The target is a glycoside hydrolase family 5 domain-containing protein from a fungus of the Agaricomycetes, and the binder is a nanobody.

Target sequence: MDTHIYQMFSQSEVAYSDSQHIAAACAYSSTLSGFDLWLIVGEWTPAATDCAPYLNGRGIGSRYDGTYSGSTYVGSCTGLTGSASTFSDEYKTFLRQYWEAQAITFSSAAQGWLQWTWKTESADEWSYQAGLANGWIPQDPTDYLYPDICS

Starting nanobody: QVQLQESGGGLVQAGESLRLSCAASGGTSRLFDMGWFRQAPGKEREFVASIDVPVDLEYAMDFVKGRFTISRDNSKNTLYLQMNSLKPEDTAVYYCAADFFGFLSGYRDPYNYWGQGTQVTVSS

Predicted starting complex, target first:
Amino acid sequence: MDTHIYQMFSQSEVAYSDSQHIAAACAYSSTLSGFDLWLIVGEWTPAATDCAPYLNGRGIGSRYDGTYSGSTYVGSCTGLTGSASTFSDEYKTFLRQYWEAQAITFSSAAQGWLQWTWKTESADEWSYQAGLANGWIPQDPTDYLYPDICS
Amino acid sequence: QVQLQESGGGLVQAGESLRLSCAASGGTSRLFDMGWFRQAPGKEREFVASIDVPVDLEYAMDFVKGRFTISRDNSKNTLYLQMNSLKPEDTAVYYCAADFFGFLSGYRDPYNYWGQGTQVTVSS
């Protein structure tokens, strides 16, 4: 059995604070462990916004910056998508914490995980390869900086 | 298959309250993000409030914050919207929506299940 967990495809989810994203990730442990079936998390991401170009479709904007039809502005996408060289240290720290909260939860409460995706053309926050290069994904996926983040 | 049925709409005067209910069948409410939307005549459907699993995180749009309260009773599989201090601009058809905790999809679309709606009319 396979499930996909994302936190940026509704107006409420894009409005979560950094701590709310992390808390929601951790709280999935009760949801995932409640199944009687072999379960993997087959898609998830450290991205917390829908800012990435083309994520919602060609010519369609984001809920986060209010350019998606029917959405309300949360904040600017500047520095939240694109090249990691434009990401603040604060944002990279959040990406690491959020990545670890998910990896810890999905490893312990499910039988495995597959992050979406290995590389991207223009959205480093979605790229496993960029996360390894820029430090928000650990080289060893079990070597956590924040091992108690869900405690 | 999830089915949603709204109730509790009606005609009220400005400043009064209504409580909307949405009964869900065909699944457990612990596996659904649930929310309320509304559509006034000639306008696009707009998001009002939601409860997101797994933490039952409540969110409400600023235009109803402090006046509308969303809640869920998992034992009855029912979502509620308590609407206080109603204004004429709250007049709309109110829809319940749910997003089943997805299996076997490559990309989750939010709010794949919708009720038929219940009319709320607020007179001045």
């Amino acid at each position: 059995m396979d499930t996909h967990i994302y936190q940026m495809f509704s107006q409420s989810e894009v409005a979560y604070s950094d701590s709310q994203h992390i808390a929601a990730a951790c709280a999935y442990s009760s949801t995932l462990s409640g199944f009687d079936l072999w379960l993997i998390v087959g898609e998830w991401t450290p991205a917390a916004t829908d800012c990435a170009p083309y994520l919602n479709g060609r010519g369609i904007g984001s809920r986060y910056d209010g350019t998606y039809s029917g959405s309300t502005y949360v904040g600017s996408c500047t520095g939240l998508t694109g090249s990691a060289s434009t990401f603040s240290d604060e944002y990279k720290t959040f990406l690491r914490q959020y990545w670890e909260a998910q990896a810890i939860t999905f490893s312990s409460a499910a039988q495995g995980w597959l992050q979406w995706t290995w590389k991207t053309e223009s959205a480093d926050e979605w790229s496993y390869q960029a996360g390894l290069a820029n430090g928000w994904i650990p080289q060893d996926p079990t070597d956590y900086l924040y091992p108690d983040i869900c405690s | 298959q999830v089915q949603l049925q709204e109730s509790g709409g009606g005609l009220v005067q400005a400043g009064e309250s209504l409580r909307l209910s949405c009964a869900a069948s065909g699944g457990t409410s612990r596996l659904f993000d649930m929310g309320w939307f509304r559509q006034a005549p000639g306008k696009e459907r707009e998001f009002v409030a939601s409860i997101d699993v797994p933490v039952d995180l409540e969110y409400a749009m600023d235009f109803v914050k402090g006046r509308f309260t969303i809640s869920r009773d998992n034992s009855k599989n029912t979502l509620y919207l308590q609407m206080n201090s109603l204004k004429p601009e709250d007049t709309a058809v109110y829809y319940c929506a749910a997003d089943f905790f997805g299996f076997l999809s490559g990309y989750r679309d939010p709010y794949n299940y919708w009720g038929q709606g219940t009319q709320v009319t607020v007179s001045s």

Numbering runs sequentially along each chain, with no antibody scheme. The site lies mainly near the target's N-terminus. Binder CDR2 covers target Ser12, Tyr16, Ala24 and Tyr28, while CDR3 reaches Thr3, Phe9, Thr31 and Phe35. All structures and outcomes here come from prediction, not experiment. Each candidate changes binder residues in the current lead, at first the starting nanobody, and is compared with that lead.

We begin with Gly106Asp/Arg108Lys/Tyr111Glu in CDR3. Arg108 grazes target Tyr6 and Phe9, and the other two have no steady partner. When you put these changes into the binder, predicted affinity falls sharply. No reliable complex emerges, so contacts cannot explain the loss, though the added negative charge may disturb the loop.

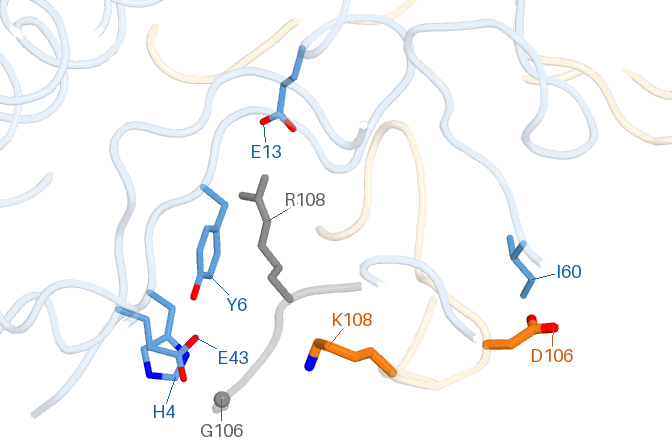
Arg108Lys and Gly106Asp are overlaid on the earlier pose near target His4, Tyr6, Glu13 and Glu43, with old side chains gray, new ones orange and target residues blue. Only one of the repeated predictions is pictured each time, with dashes for its possible hydrogen bonds; the discussion ignores those that don't recur across predictions.

Next is Phe101Asn/Phe103Ile/Tyr107His/Arg108Tyr. Phe101 rests against target Thr3, Tyr28, Thr31 and Phe35, Phe103 against Met1, Thr3 and Phe35, and Tyr107 against Phe9, which Arg108 only brushes. The combination spares predicted affinity, and the lead stands. Asn101 loses nearly all contact, but Ile103 covers Thr31 and Phe35, His107 meets Tyr6, and Tyr108 reaches His4, Tyr6 and Phe9. Gains probably offset losses.

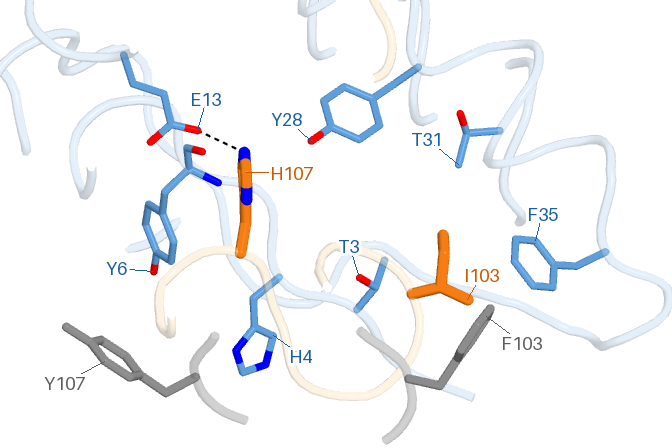
Phe103Ile and Tyr107His appear near target Thr3, Tyr6, Thr31 and Phe35, with the old binder overlaid on the new pose.

Now consider Phe32Ile/Pro54Leu/Phe101Leu/Phe103Leu. Phe32, in CDR1, has no steady partner, Pro54 touches target Ala27 and Tyr28, and the CDR3 phenylalanines flank Phe35. Owing to these changes, the modelled complex strengthens greatly, and this becomes the current lead. Ile32 gains Tyr28 and Thr31, Leu54 adds Ala24, and Leu101 reaches Ile5 and Leu32, while Leu103 keeps only Met1. Branched aliphatic side chains seem to fit this hydrophobic surface well. Binder Asp33 also loses its proximity to like-charged target Glu13.

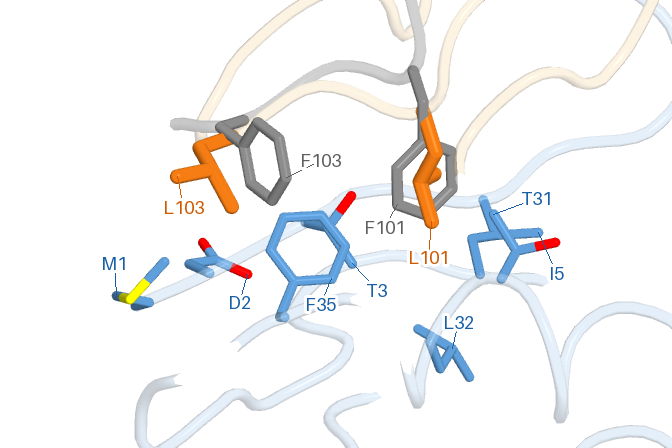
Phe101Leu and Phe103Leu are shown with target Met1, Thr3, Ile5, Thr31, Leu32 and Phe35.

In Ile32Met/Tyr59Gln, the old isoleucine contacts target Tyr28 and Thr31, and the tyrosine lies over Gln11, Ser12 and Ala15. With these substitutions, predicted affinity drops steeply. Both new residues keep the same partners, so the contacts leave the result unexplained. Flexible chains may fill these spaces less well than a branched chain and a flat ring.

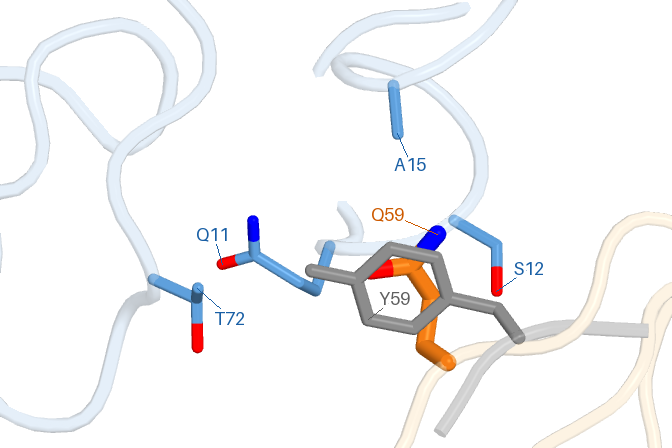
Tyr59Gln is shown beside target Gln11, Ser12, Ala15 and Thr72.

The candidate Leu101Ser/Leu103Phe/Tyr107Phe/Arg108His returns to CDR3. Leu101 sits among target Thr3, Ile5, Thr31, Leu32 and Phe35, Leu103 touches Met1, and the other two skim Phe9. This set severely compromises predicted affinity. The binder has no dependable placement. Replacing a well-surrounded leucine with small, polar serine is a plausible cause, although the other changes may contribute.

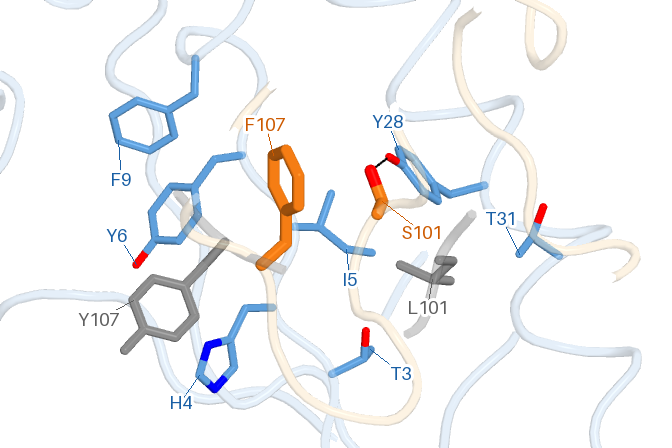
Leu101Ser and Tyr107Phe are shown with target Thr3, Ile5, Tyr6, Phe9, Tyr28 and Thr31.

Take Asp99Tyr/Leu104Gly/Gly106Asp next. Asp99 lies near the negative charge of target Glu13, Leu104 grazes Asp2, and Gly106 has no steady contact. Owing to this trio, the predicted complex strengthens, and it becomes the current lead. Tyr99 only brushes His4, Glu13 and Tyr28, Gly104 stays marginally near Asp2, and Asp106 has no partner. Relief of charge repulsion is a reasonable inference, and glycine may also let the loop settle. Notice that Gly106Asp, seen earlier in a losing combination, is tolerated here.

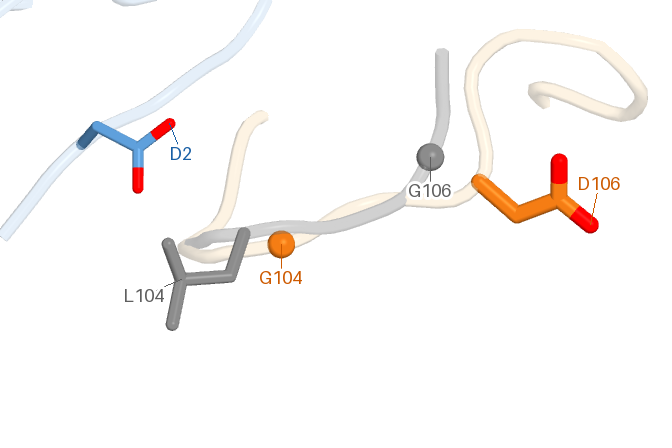
Leu104Gly and Gly106Asp are shown with target Asp2.

With Arg30Thr/Asp52Ile/Leu57Ile, we alter an arginine resting on target Phe35, an aspartate hydrogen-bonded to Tyr16, and a leucine touching Ser12 and Tyr16. When you introduce these changes, predicted affinity holds, and they are not carried forward. Thr30 meets Thr31 and Phe35, Ile52 trades the hydrogen bond for packing against Ser12 and Tyr16, and Ile57 shifts to Gln20. The exchanges appear to balance.

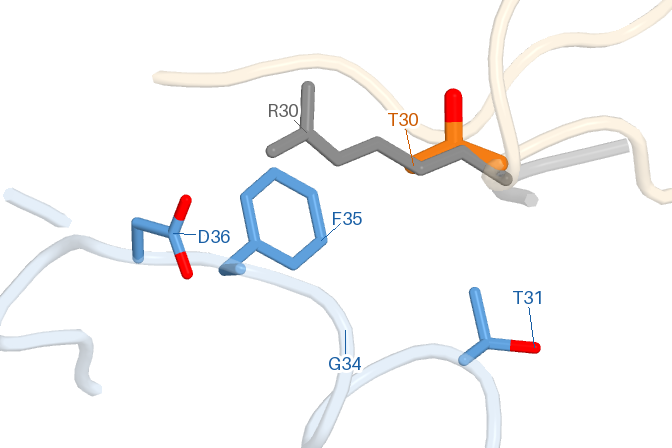
Arg30Thr is shown near target Thr31, Gly34, Phe35 and Asp36.

Leu54Pro/Leu57Phe/Tyr107Pro/Arg108Leu involves two loops. Leu54 spans target Ala24, Ala27 and Tyr28, Leu57 touches Ser12 and Tyr16, Tyr107 covers Tyr6 and Phe9, and Arg108 hydrogen-bonds to the backbone of target Leu55. These mutations compromise predicted affinity. Phe57 adds Ala15 and Gln20, but Pro54 retains only Ala24. Pro107 moves to His4 and Tyr6, Leu108 meets Phe9 without the hydrogen bond, and binder Gly102 loses its backbone bond to Thr3. Those losses probably outweigh the broader contact at 57.

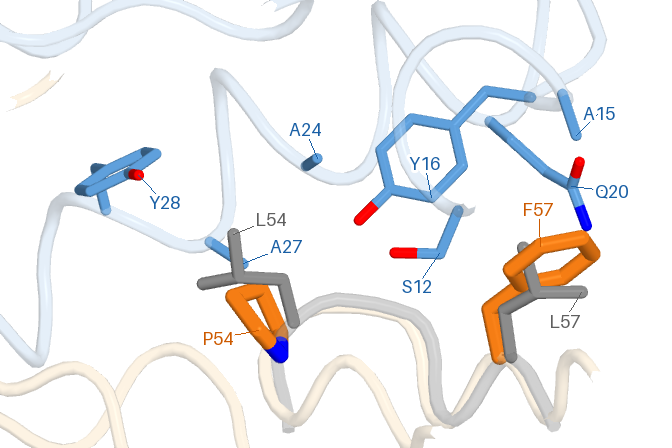
Leu57Phe and Leu54Pro are shown with target Ser12, Ala15, Tyr16, Gln20, Ala24, Ala27 and Tyr28.

In Ile32Tyr/Leu54Pro/Leu103Lys, the old Ile32 and Leu54 share target Tyr28, while Leu103 contacts Met1 and Phe35. Owing to these changes, the predicted complex weakens greatly. There is no trustworthy structure to inspect. All three remove aliphatic packing, and lysine brings charge to a hydrophobic patch, so several causes are possible.

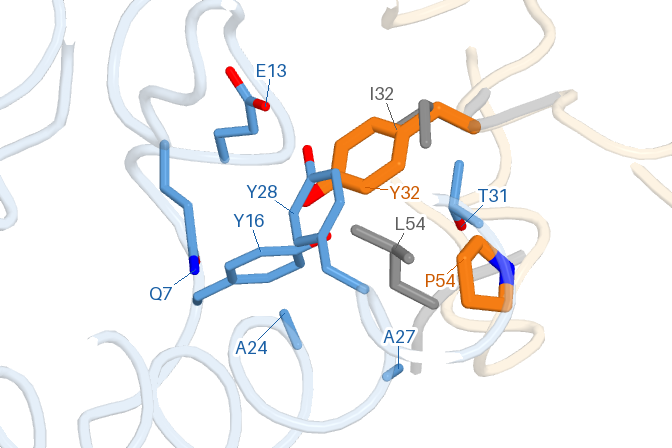
Ile32Tyr and Leu54Pro are overlaid on the earlier pose near target Ala24, Ala27, Tyr28 and Thr31.

Now try Ile32Trp/Asp33Thr/Leu101Ala/Gly102Asn. Ile32 touches target Tyr28 and Thr31, Asp33 hydrogen-bonds to Ser12, Leu101 contacts Ile5, Tyr28, Thr31 and Phe35, and the Gly102 backbone bonds to Thr3. When you put these into the binder, predicted affinity falls a long way. Asn102 preserves the backbone bond, but Thr33 has no steady partner and Ala101 loses Ile5 and Phe35. Trp32 spreads onto Ala24 and Ala27 as binder Leu54 loses Ala24. This suggests crowding at one position and underfilling at another.

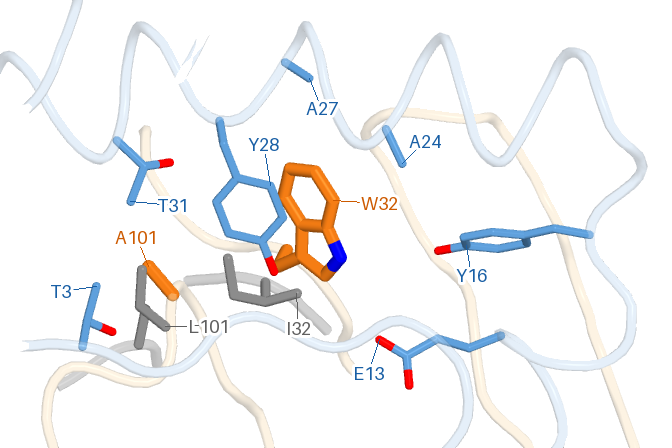
Leu101Ala and Ile32Trp are shown with target Thr3, Ala24, Ala27, Tyr28 and Thr31.

Leu54Phe/Leu57Val replaces the CDR2 leucines, one lying across target Ala24, Ala27 and Tyr28, the other against Ser12 and Tyr16. The pair lowers predicted affinity. Phe54 finds no additional partner, Val57 keeps only Tyr16, and neighboring binder Val55 loses Ala23 and Ala24. The larger ring may push the loop away from the target helix.

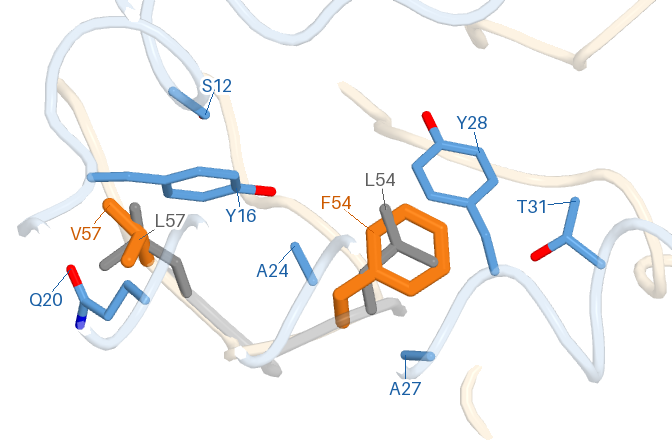
Leu54Phe and Leu57Val are shown with target Ser12, Tyr16, Ala24, Ala27 and Tyr28.

In Ser29Leu/Leu101Val, the serine merely brushes target Thr31, whereas the leucine contacts Ile5, Tyr28, Thr31 and Phe35. As a result of these changes, the modelled complex weakens. Leu29 makes no steady contact, and Val101 touches Thr3, Thr31 and Phe35 but misses Ile5 and Tyr28. Valine is hydrophobic but probably too short to replace leucine here.

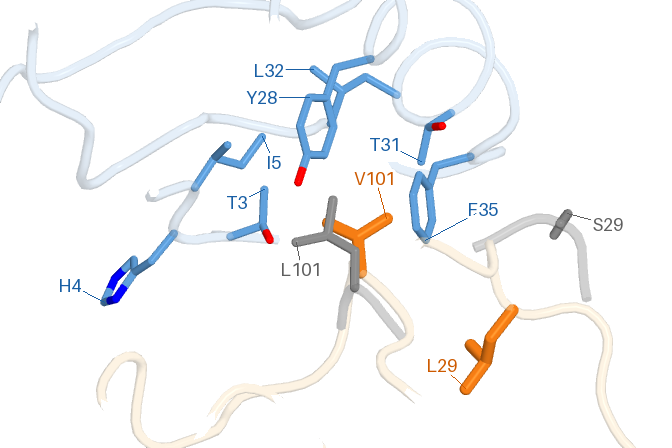
Leu101Val and Ser29Leu are shown with target Thr3, Ile5, Tyr28, Thr31 and Phe35.

Consider Asp33Ala/Leu57Phe. Asp33 hydrogen-bonds to target Ser12, and Leu57 lies against Ser12 and Tyr16. When you make both changes, predicted affinity rises, giving a new current lead. Ala33 has no steady contact, but binder Asp52 now bonds to Ser12, and Phe57 covers Ser12, Ala15, Tyr16 and Gln20. The wider ring may help, as may removing an acid that began near target Glu13. Their contributions cannot be separated.

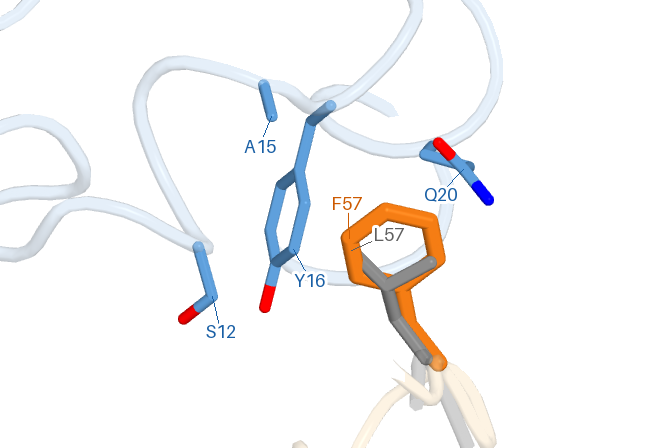
Leu57Phe is shown against target Ser12, Ala15, Tyr16 and Gln20.

Phe57Thr/Leu103Phe exchanges that ring, with its contacts from target Ser12 to Gln20, and the leucine touching Met1 and Phe35. The double mutation leaves predicted affinity about level, so the lead is retained. Thr57 only grazes Gln20, while Phe103 extends to target Leu37 and Leu39. Extra burial at one end of the site may pay for its loss at the other.

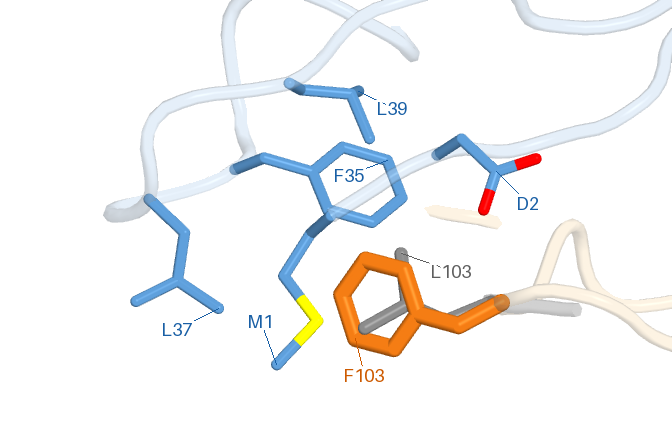
Leu103Phe is shown with target Met1, Asp2, Phe35, Leu37 and Leu39.

In Ile32Leu/Asp52Tyr, the isoleucine touches target Tyr28, and the aspartate hydrogen-bonds to Ser12 and Tyr16. Owing to these changes, the predicted complex weakens. Leu32 keeps Tyr28. Tyr52 bonds to Ser10 instead and presses against Ser12, Glu13 and Tyr16, while binder Pro110 loses Phe9. Since isoleucine at 52 was tolerated in another combination, tyrosine's bulk may matter more than the lost bonds.

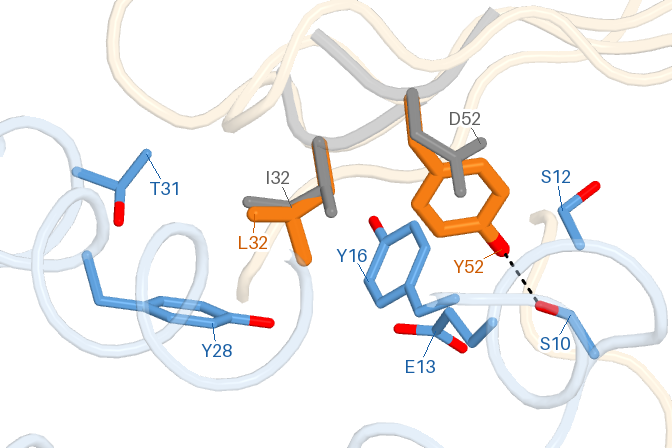
Asp52Tyr and Ile32Leu are shown with target Ser10, Ser12, Glu13, Tyr16 and Tyr28.

Turn to Ile32Tyr/Phe57Trp/Tyr59Phe/Ser105His. Ile32 contacts target Tyr28, Phe57 and Tyr59 share Ser12 and Ala15, and Ser105 skims His4. When you put this set into the binder, predicted affinity falls. Tyr32 adds Thr31 and Phe59 keeps its partners, but Trp57 loses Ser12 and His105 has no steady contact. Binder Leu101 also loses Ile5 and Tyr28, suggesting that the larger rings disrupt nearby packing.

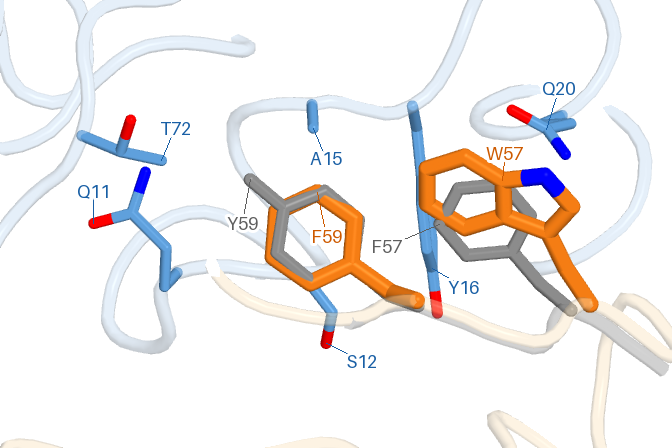
Phe57Trp and Tyr59Phe are shown with target Gln11, Ser12, Ala15, Tyr16 and Gln20.

The best design overall carries Phe32Ile/Asp33Ala/Pro54Leu/Leu57Phe/Asp99Tyr/Phe101Leu/Phe103Leu/Leu104Gly/Gly106Asp. It is predicted to bind far better than the start, with a confidently modelled interface.

Final sequence: QVQLQESGGGLVQAGESLRLSCAASGGTSRLIAMGWFRQAPGKEREFVASIDVLVDFEYAMDFVKGRFTISRDNSKNTLYLQMNSLKPEDTAVYYCAAYFLGLGSDYRDPYNYWGQGTQVTVSS

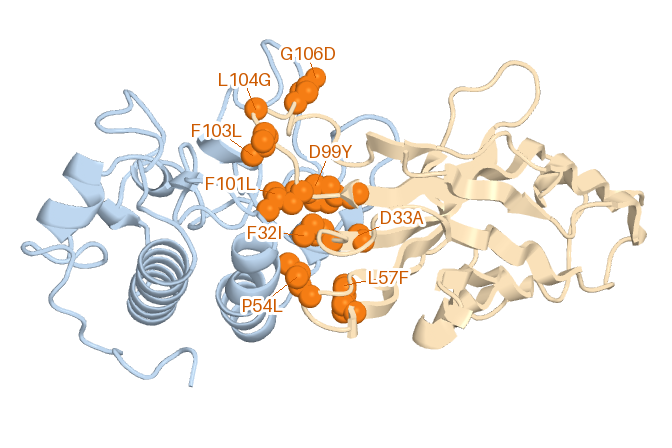
The whole final complex shows the target in pale blue, the binder in pale orange, and side chains that differ from the start as orange spheres.

What does this target want? Because changes always came in groups, each positional lesson is an inference. The predictions favor medium aliphatic side chains around target Tyr28: binder Ile32, Leu54 reaching Ala24 and Ala27, and Leu101 reaching Ile5, Thr31 and Phe35. They favor a hydrophobic residue at 103, leucine or phenylalanine, beside target Met1 and Phe35. Around target Ser12, Ala15 and Tyr16, they favor the binder rings Phe57 and Tyr59, with compact Asp52 supplying hydrogen bonds. The best design also bonds its Gly102 and Gly104 backbones to target Thr3 and Asp2, and rests Tyr107 and Pro110 against Phe9.

The predictions argue against acids at binder positions 33 and 99 near target Glu13, bulky rings at 32, 52 and 54, a return to proline at 54, lysine at 103, and shrinking Leu101 without compensating contacts nearby.